The target is a Rieske domain-containing protein from a Deltaproteobacteria bacterium. The site is a largely helical surface with neighbouring loops and strands, mixing charged and hydrophobic side chains.

Target sequence: MTARTLGLLISLSLFVAADSAHASGTSALAQELTRSQQVNKRVVNVWWLPLEYWLAAAQELKKPAQEIDDVRKLFRYYLIIAVLDARVLDDGKLEPATHAEIGPHLQIRRNGKPVEILRDVDPRVARRVGELSYLLKTSLSMLGVGLRIFFLPNIDDDGRPLLQGASRGLLTIRYAPGEDEDAFEYVWHAPLTAVAGPQTCPDGGESLEAHWAYCPWHGIKLRGE

Starting binder, a three-helix minibinder of 63 residues: MNEEFLEELFEILDEFFDEYDEKLGIEDDDQINAEEFQDDLDEFFEDYFEERGMTPEEFFALF

In silico complex, binder last:
């Protein structure tokens, strides 16, 4: 199997899953939140999974109102990311990296500040994530078994959420699983368009990303500063 | 998402969560190790499908 063939299969799996769910809120969020790279026989996918994603997942899976309320109350205190790092071996078998192999090589910055991965989490959050993450895992087909979830703190000194999909923010992840030449970097700007909706250029009526400060075609300021 | 798949998946997860809560005696203000929880869930899935002559990879590939 060539690296091109593997890349096509993984891309098709992601597109098929996205197409299958394109009428749902989780599909639009997942597309905006996915960062994917393939180098040779290695596939690296990284996601930021904000509270808005987990709420959409709980609603899509038709969870009871109490469970959706638990997600709303508990998940906002966590920055949650998912990582898939898998190699395709010569015999076609997949060799996904473990949680322990990935975690030490992640460097995560929330709004420019370093954030450390938590060892321990609220069991209610862990359970709900373990359940709700299967929407994403199934979209990855056979690679879904390699999806690893990391939890980081997302609260300030007053206990308020720091990074949200609906508010101005920046998430940066550097993943360096080997030497520096193999490092991967990923950036998300909030507000997310799938959450906040697109902006409209007042001059041309163009649909613009929610986090943009200016229309790139007309130079018009879009949000106050 | 296939409804039959979801029903089977949630039955598997309910079985795991019941066993996990009972074995560990988890209380409201406890915390659990996130890596260990994921490893234990993965191991449970592997055992579940091994009894059925398949792997979790094969299961995810069906859907």
């Amino acid at each position: 199997m060539t690296a091109r063939t593997l890349g096509l299969l993984i891309s098709l799996s992601l597109f098929v899953a996205a197409d299958s769910a394109h009428a749902s809120g989780t599909s639009a969020l997942a597309q905006e939140l996915t960062r994917s790279q393939q180098v040779n026989k290695r596939v690296v996918n990284v996601w930021w999974l904000p509270l808005e994603y987990w709420l959409a997942a709980a609603q899509e899976l038709k969870k009871p109102a109490q469970e959706i309320d638990d997600v709303r109350k508990l998940f906002r205190y966590y920055l949650i990311i998912a990582v898939l790092d898998a190699r395709v071996l010569d015999d076609g078998k997949l060799e996904p990296a473990t949680h322990a192999e990935i975690g030490p090589h992640l460097q995560i910055r929330r709004n420019g500040k370093p954030v450390e991965i938590l060892r321990d989490v609220d069991p209610r959050v862990a359970r709900r994530v373990g359940e709700l993450s299967y929407l994403l895992k199934t979209s990855l087909s056979m690679l879904g078994v390699g999806l690893r979830i990391f939890f980081l703190p997302n609260i300030d000194d007053d206990g308020r959420p720091l990074l949200q999909g609906a508010s101005r923010g920046l998430l940066t992840i550097r993943y360096a699983p080997g030497e520096d030449e193999d490092a991967f970097e990923y950036v998300w700007h909030a507000p997310l368009t799938a959450v906040a909706g697109p902006q409209t250029c007042p001059d041309g009526g163009e649909s613009l990303e929610a986090h943009w400060a200016y229309c790139p075609w007309h130079g018009i300021k879009l949000r106050g500063e | 998402m296939n409804e039959e798949f979801l029903e089977e998946l949630f039955e598997i997860l309910d079985e795991f969560f019941d066993e996990y809560d009972e074995k560990l005696g988890i209380e409201d203000d406890d915390q659990i190790n996130a890596e260990e929880f994921q490893d234990d869930l993965d191991e449970f899935f592997e055992d579940y499908f091994e009894e059925r002559g398949m792997t979790p990879e094969e299961f995810f590939a069906l859907f």

All structures and binding effects here are computed predictions, not measurements. Each candidate is compared with the parent, the best design so far, and its swaps are carried forward only if it becomes the new parent. Swapped residues are always the binder's, and residues numbered above 63 are always the target's.

## Candidate 1

Which direction does binding move with phenylalanine in place of Asn33 and methionine in place of Phe60?

Sharply downward, in the prediction. On the third helix, Phe60 lies against the target's Tyr134, Lys137, Thr138, Ser141, Gly144 and Val145, whereas methionine keeps only Ser141. The new Phe33, in a loop, rests on Arg119. Losing the broad ring is a plausible cause, though either swap could contribute.

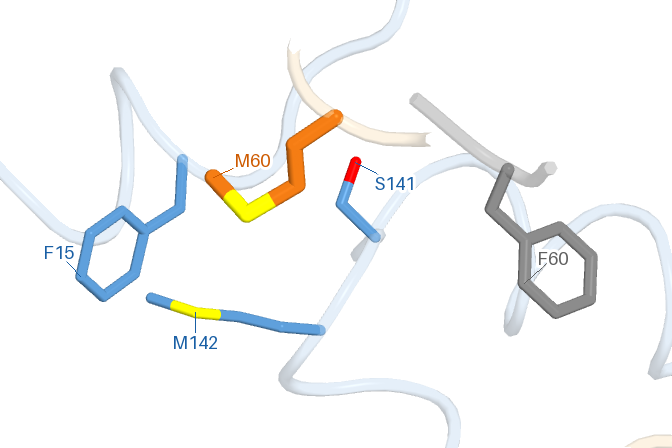
Methionine in place of Phe60 near target Ser141 and Met142, with the old binder overlaid on the new pose, the old side chain gray, the new orange and the target blue. These views use one predicted model apiece and draw its polar contacts as dashes; a bond that most other predictions lack is treated as absent in the text.

## Candidate 2

What is the binding outcome of lysine in place of Leu13 and arginine in place of Pro56?

Predicted binding is impaired. Leu13, on the first helix, touches Glu131. Lysine adds backbone hydrogen bonds to Gly130 and Glu131 and reaches Tyr134, while Arg56 meets Val145. Placing charges against these hydrophobic neighbours may cost more than the new bonds return.

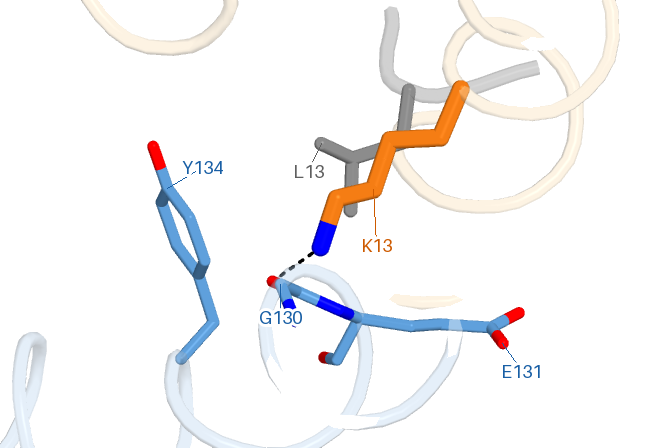
Lysine in place of Leu13, with target Gly130, Glu131 and Tyr134.

## Candidate 3

How would you describe the impact of tyrosine in place of Ile32 and asparagine in place of Gln38?

Negligible, the prediction suggests. Tyr32 keeps the loop's backbone hydrogen bond to Val121 and adds a bond to Arg127. On the second helix, the shorter Asn38 gives up glutamine's bond to the Ile149 backbone and touches His99 instead. Gain and loss may cancel.

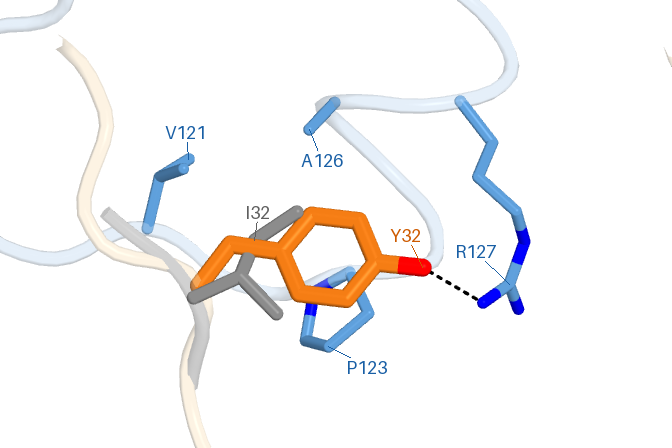
Tyrosine in place of Ile32, with target Val121, Pro123, Ala126 and Arg127.

## Candidate 4

Do tyrosine in place of Phe17 and leucine in place of Phe37 improve recognition of the target?

No, modelled recognition worsens. Both phenylalanines lie against Arg127. Tyr17 keeps that contact, but Leu37 retains only Ala126. An arginine can stack on aromatic rings, so removing one may be the cost.

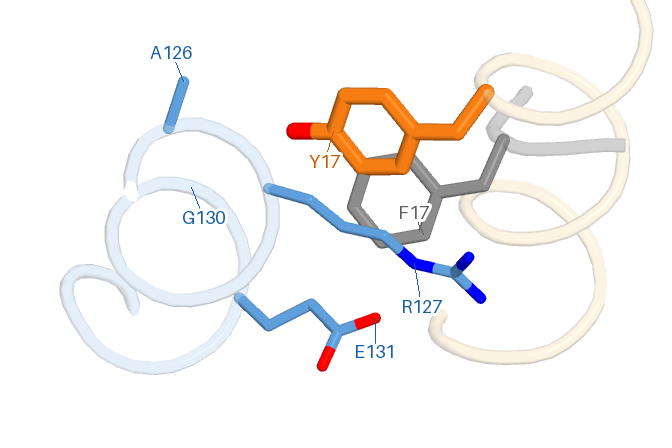
Tyrosine in place of Phe17, with target Ala126, Arg127, Gly130 and Glu131.

## Candidate 5

Are glutamine in place of Leu41 and alanine in place of Glu57 neutral for binding?

No, they are predicted to be beneficial, and this becomes the parent. Leu41 merely rests on Gly130, whereas glutamine also hydrogen-bonds to its backbone. Ala57 keeps Val145 and adds Met142, a hydrophobic pair that probably suits a methyl group better than an acid. Neither swap can be credited alone.

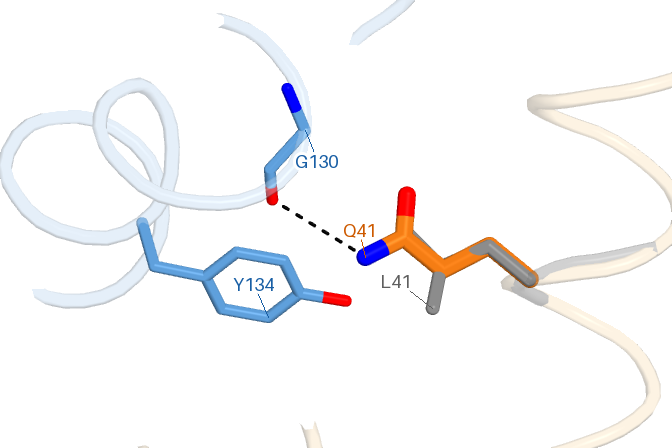
Glutamine in place of Leu41, with target Gly130 and Tyr134.

## Candidate 6

Do alanines in place of Glu35 and Gln41 make a better or a worse binder?

A worse one, as computed. Ala35 keeps His99 but loses Ala100, and Ala41 has no lasting contact. The binder shifts, and its Ala57 leaves Met142 and Val145. The longer side chains may help seat the second helix.

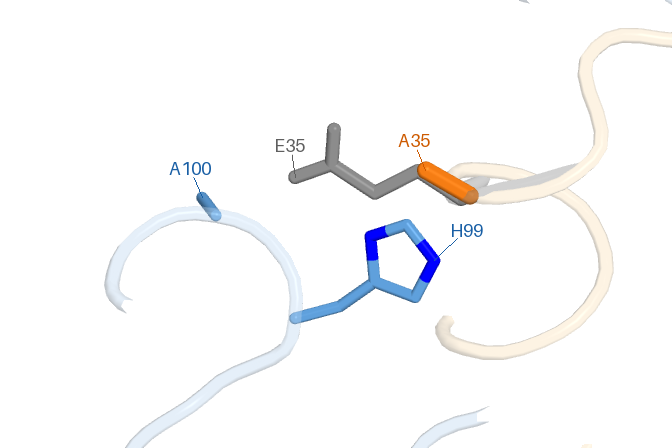
Alanine in place of Glu35, with target His99 and Ala100.

## Candidate 7

Where does binding go with tryptophan in place of Asp21 and isoleucine in place of Gln41?

Upward, by prediction, giving a new parent. Trp21 trades a salt bridge with Arg127 for packing against both Pro123 and Arg127, while the binder's Asp14 and Asp18 take over the charge pairing. Ile41 drops the Gly130 bond and only grazes Tyr134. Surrounding the arginine with a ring and acids is a plausible source of the gain.

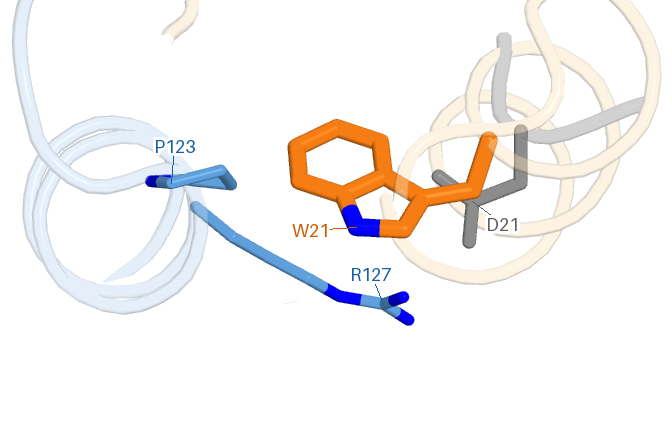
Tryptophan in place of Asp21, with target Pro123 and Arg127.

## Candidate 8

What binding outcome follows from valines in place of Ile32 and Pro56?

Predicted binding is essentially unchanged. Val32 preserves the Val121 backbone bond and the Pro123 contact, which may be what this position chiefly needs. Val56 gains contact with Val145 as the binder's Ala57 loses it.

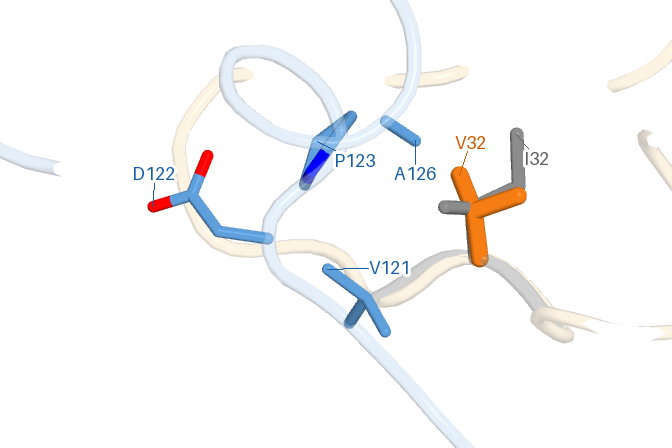
Valine in place of Ile32, with target Val121, Pro123 and Ala126.

## Candidate 9

What is the impact of tryptophans in place of Ile26 and Asp30, with histidine in place of Ala61?

Negative, most likely, going by the prediction. Trp26 adds Arg124 to its Pro123 contact, Trp30 hardly reaches the target, and His61 adds a hydrogen bond to Ser141. However, the binder's Asp14 loses its Arg127 salt bridge and Asp28 leaves Arg124. Extra bulk in the loop may disturb these contacts.

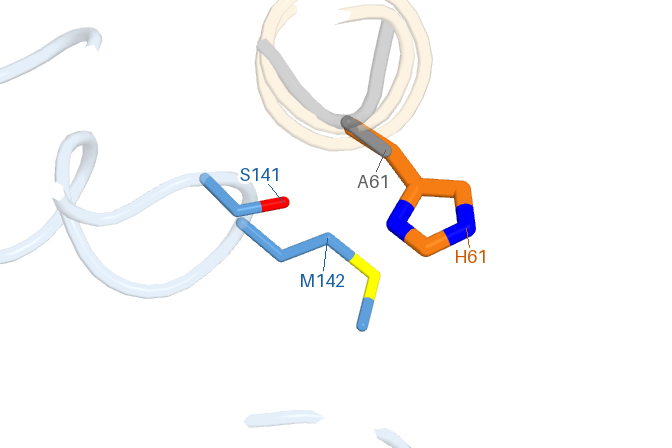
Histidine in place of Ala61, with target Ser141 and Met142.

## Candidate 10

Is recognition improved by leucine in place of Ile26 and phenylalanine in place of Ile32?

No, predicted recognition worsens greatly. Both isoleucines sit against Pro123 in the parent, but this candidate has no reliable placement, so contacts cannot explain the result. Tyrosine was tolerated at position 32 in an earlier parent, which casts some suspicion on Leu26 or the combination.

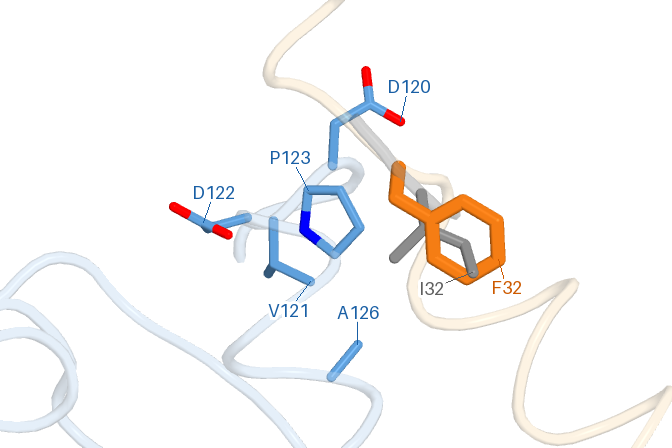
Phenylalanine in place of Ile32, with target Val121, Pro123 and Ala126.

## Candidate 11

Is it a neutral change to put glutamate in place of Asp14 and glycine in place of Asp29?

Yes, about neutral in the model. Glu14 keeps the Arg127 salt bridge and adds Arg128, but like aspartate it sits near the negative Glu131, which may limit the benefit. Neither residue at position 29 holds a target contact.

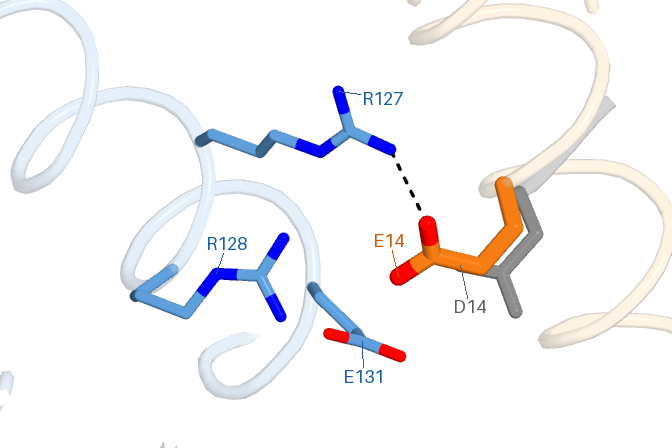
Glutamate in place of Asp14, with target Arg127, Arg128 and Glu131.

## Candidate 12

Is the binder better or worse with phenylalanine in place of Leu6 and tyrosine in place of Phe37?

Neither; its predicted binding stays comparable. Leu6 skims the target's Leu61 and Thr138, whereas phenylalanine settles against both and Leu135. Tyr37 adds a hydrogen bond to the Ala126 backbone. The binder's Phe17 meanwhile loses Gly130 and Glu131, possibly offsetting these gains.

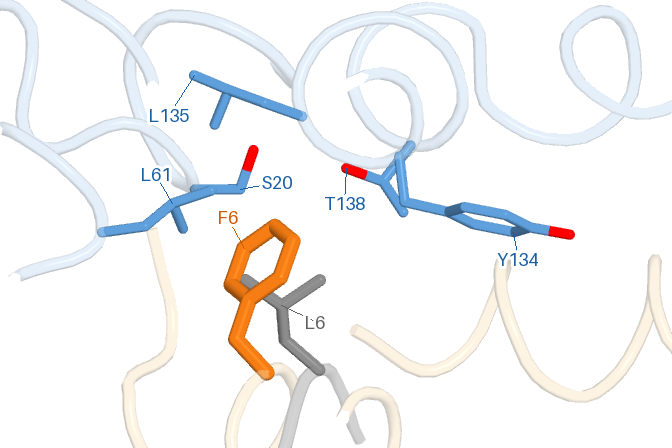
Phenylalanine in place of Leu6, with target Leu61, Leu135 and Thr138.

## Candidate 13

Which way does binding move with methionine in place of Ile26, asparagine in place of Asp28 and serine in place of Phe63?

Downward, as modelled. Met26 loses Pro123, and Asn28 loses Arg124. At the binder's tail, serine exchanges the ring's packing on Thr138 for a bond to its backbone. One polar bond probably cannot replace so much packing.

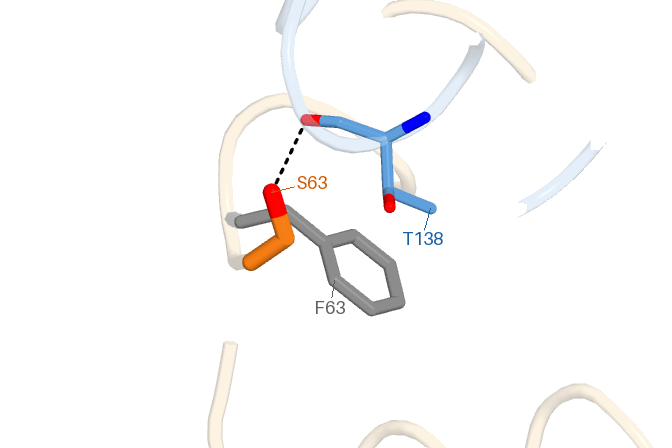
Serine in place of Phe63, with target Thr138.

## Candidate 14

How does binding fare with isoleucine in place of Leu9, glutamine in place of Asp18 and asparagine in place of Asp28?

It is predicted to be impaired. Position 9 moves from Tyr134 to Leu135. The two amides let go of Arg127 and Arg124, and the binder's Trp21 also leaves Arg127. Removing negative charge beside these arginines is a likely contributor.

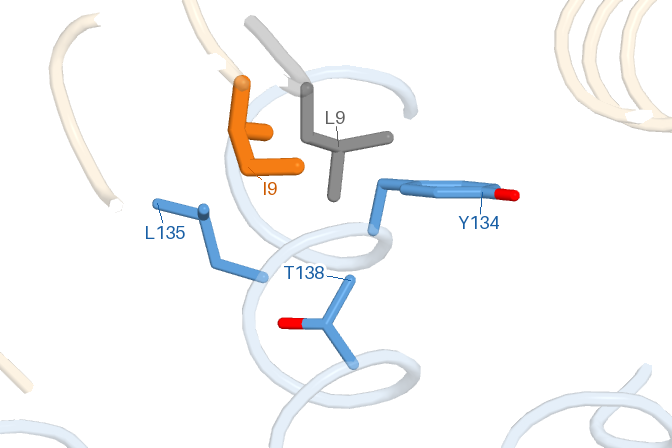
Isoleucine in place of Leu9, with target Tyr134, Leu135 and Thr138.

## Candidate 15

How would you describe the effect of threonine in place of Leu13, glutamine in place of Glu35 and tryptophan in place of Pro56?

Probably positive, according to the prediction, and this becomes the parent. Thr13 keeps leucine's contact with Tyr134 and adds a hydrogen bond to it. Where proline only brushes Val145, Trp56 covers both Val145 and Tyr134. Gln35 keeps His99 and Ala100. Engaging the tyrosine from two helices may explain the gain.

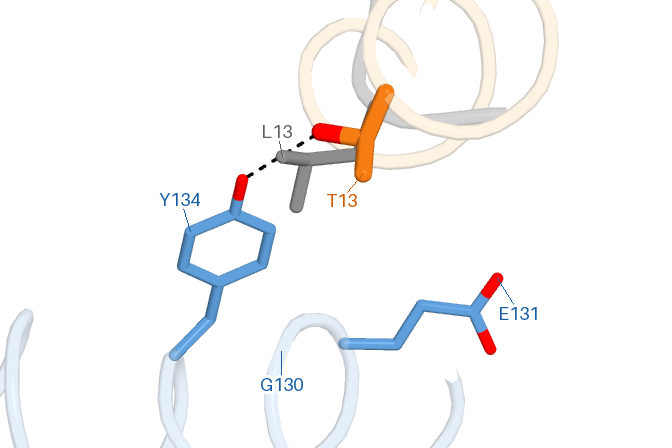
Threonine in place of Leu13, with target Gly130, Glu131 and Tyr134.

## Candidate 16

Does recognition improve with methionine in place of Leu9, alanine in place of Asp28 and serine in place of Asn33?

No, computed recognition falls steeply. Met9 still touches Tyr134, but the binder's Phe10 loses that contact and Thr13 loses its hydrogen bond. Positions 28 and 33 have at most slight target contact before and after, so any cost there may lie in loop shape. The contacts do not fully explain so large a drop.

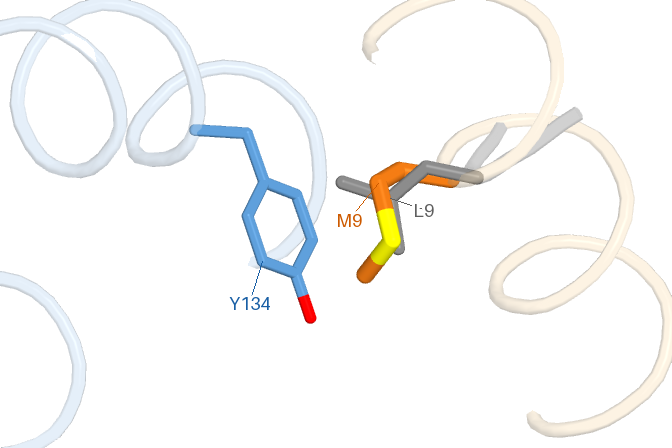
Methionine in place of Leu9, with target Tyr134.

## Candidate 17

Are methionine in place of Leu9 and glutamine in place of Ile41 neutral as far as binding goes?

No, the prediction is that they are detrimental. Gln41 restores the Gly130 backbone bond, and Met9 stays on Tyr134, but the binder's Phe10 and Thr13 both leave that tyrosine. Glutamine featured in an earlier gain, so suspicion leans toward methionine.

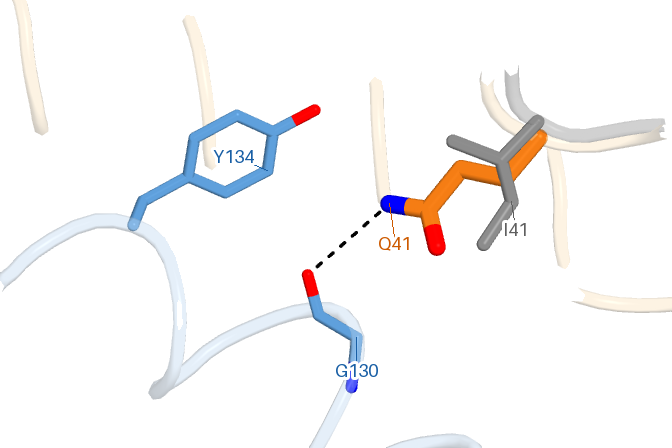
Glutamine in place of Ile41, with target Gly130 and Tyr134.

## Candidate 18

Do methionine in place of Leu9 and leucine in place of Thr13 leave a better or a worse binder?

A worse binder, by prediction. Both residues touch Tyr134, but leucine cannot hydrogen-bond to it. The binder's Phe10 loses Tyr134, as in every candidate with Met9, hinting that methionine unsettles this cluster.

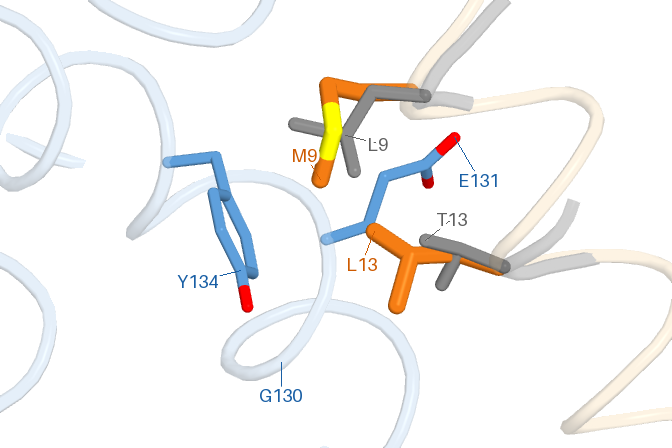
Leucine in place of Thr13 and methionine in place of Leu9, with target Gly130, Glu131 and Tyr134.

## What the target wants

The best design is candidate 15, predicted to bind far better than the start through a confidently modelled interface. It carries Thr13, Trp21, Gln35, Ile41, Trp56 and Ala57.

Final sequence: MNEEFLEELFEITDEFFDEYWEKLGIEDDDQINAQEFQDDIDEFFEDYFEERGMTWAEFFALF

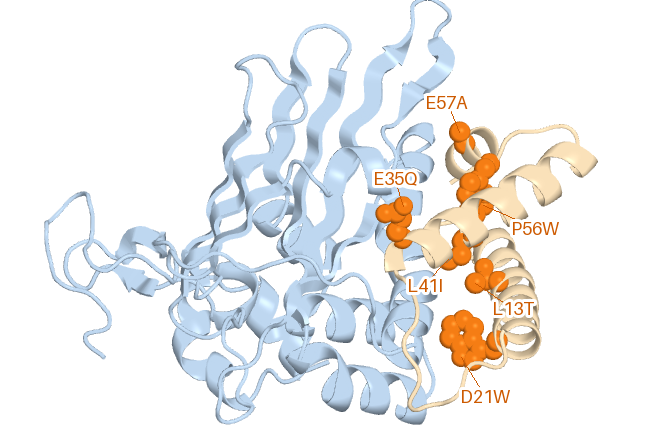
The final complex, with the target pale blue, the binder pale orange and side chains differing from the start as orange spheres.

Because the swaps come in groups, preferences at single positions are inferences. Around the target's Tyr134, the predictions favor the binder's Leu9 and Phe10, a small hydroxyl at position 13 and tryptophan at 56. The patch from Thr138 to Val145 suits a broad ring at 60 and a small nonpolar residue at 57. Arg127 suits acids at 14 and 18, with aromatic rings at 17 and 21.

In the loop, the predictions favor Ile26 against Pro123 and keeping Asp28 and Asn33. Position 32 tolerates isoleucine, valine or tyrosine, each retaining the Val121 backbone bond. On the second helix, Ala34 bonds to the backbone of Arg119, Gln38 bonds to that of Ile149, and Asp42 pairs with Arg148.

The predictions disfavor methionine at 9 or 60, positive charges at 13 and 56 together, stripping acids from beside the arginines, and trimming 35 and 41 to alanine. A new hydrogen bond is no assurance of a predicted gain, especially when existing contacts are lost along the way.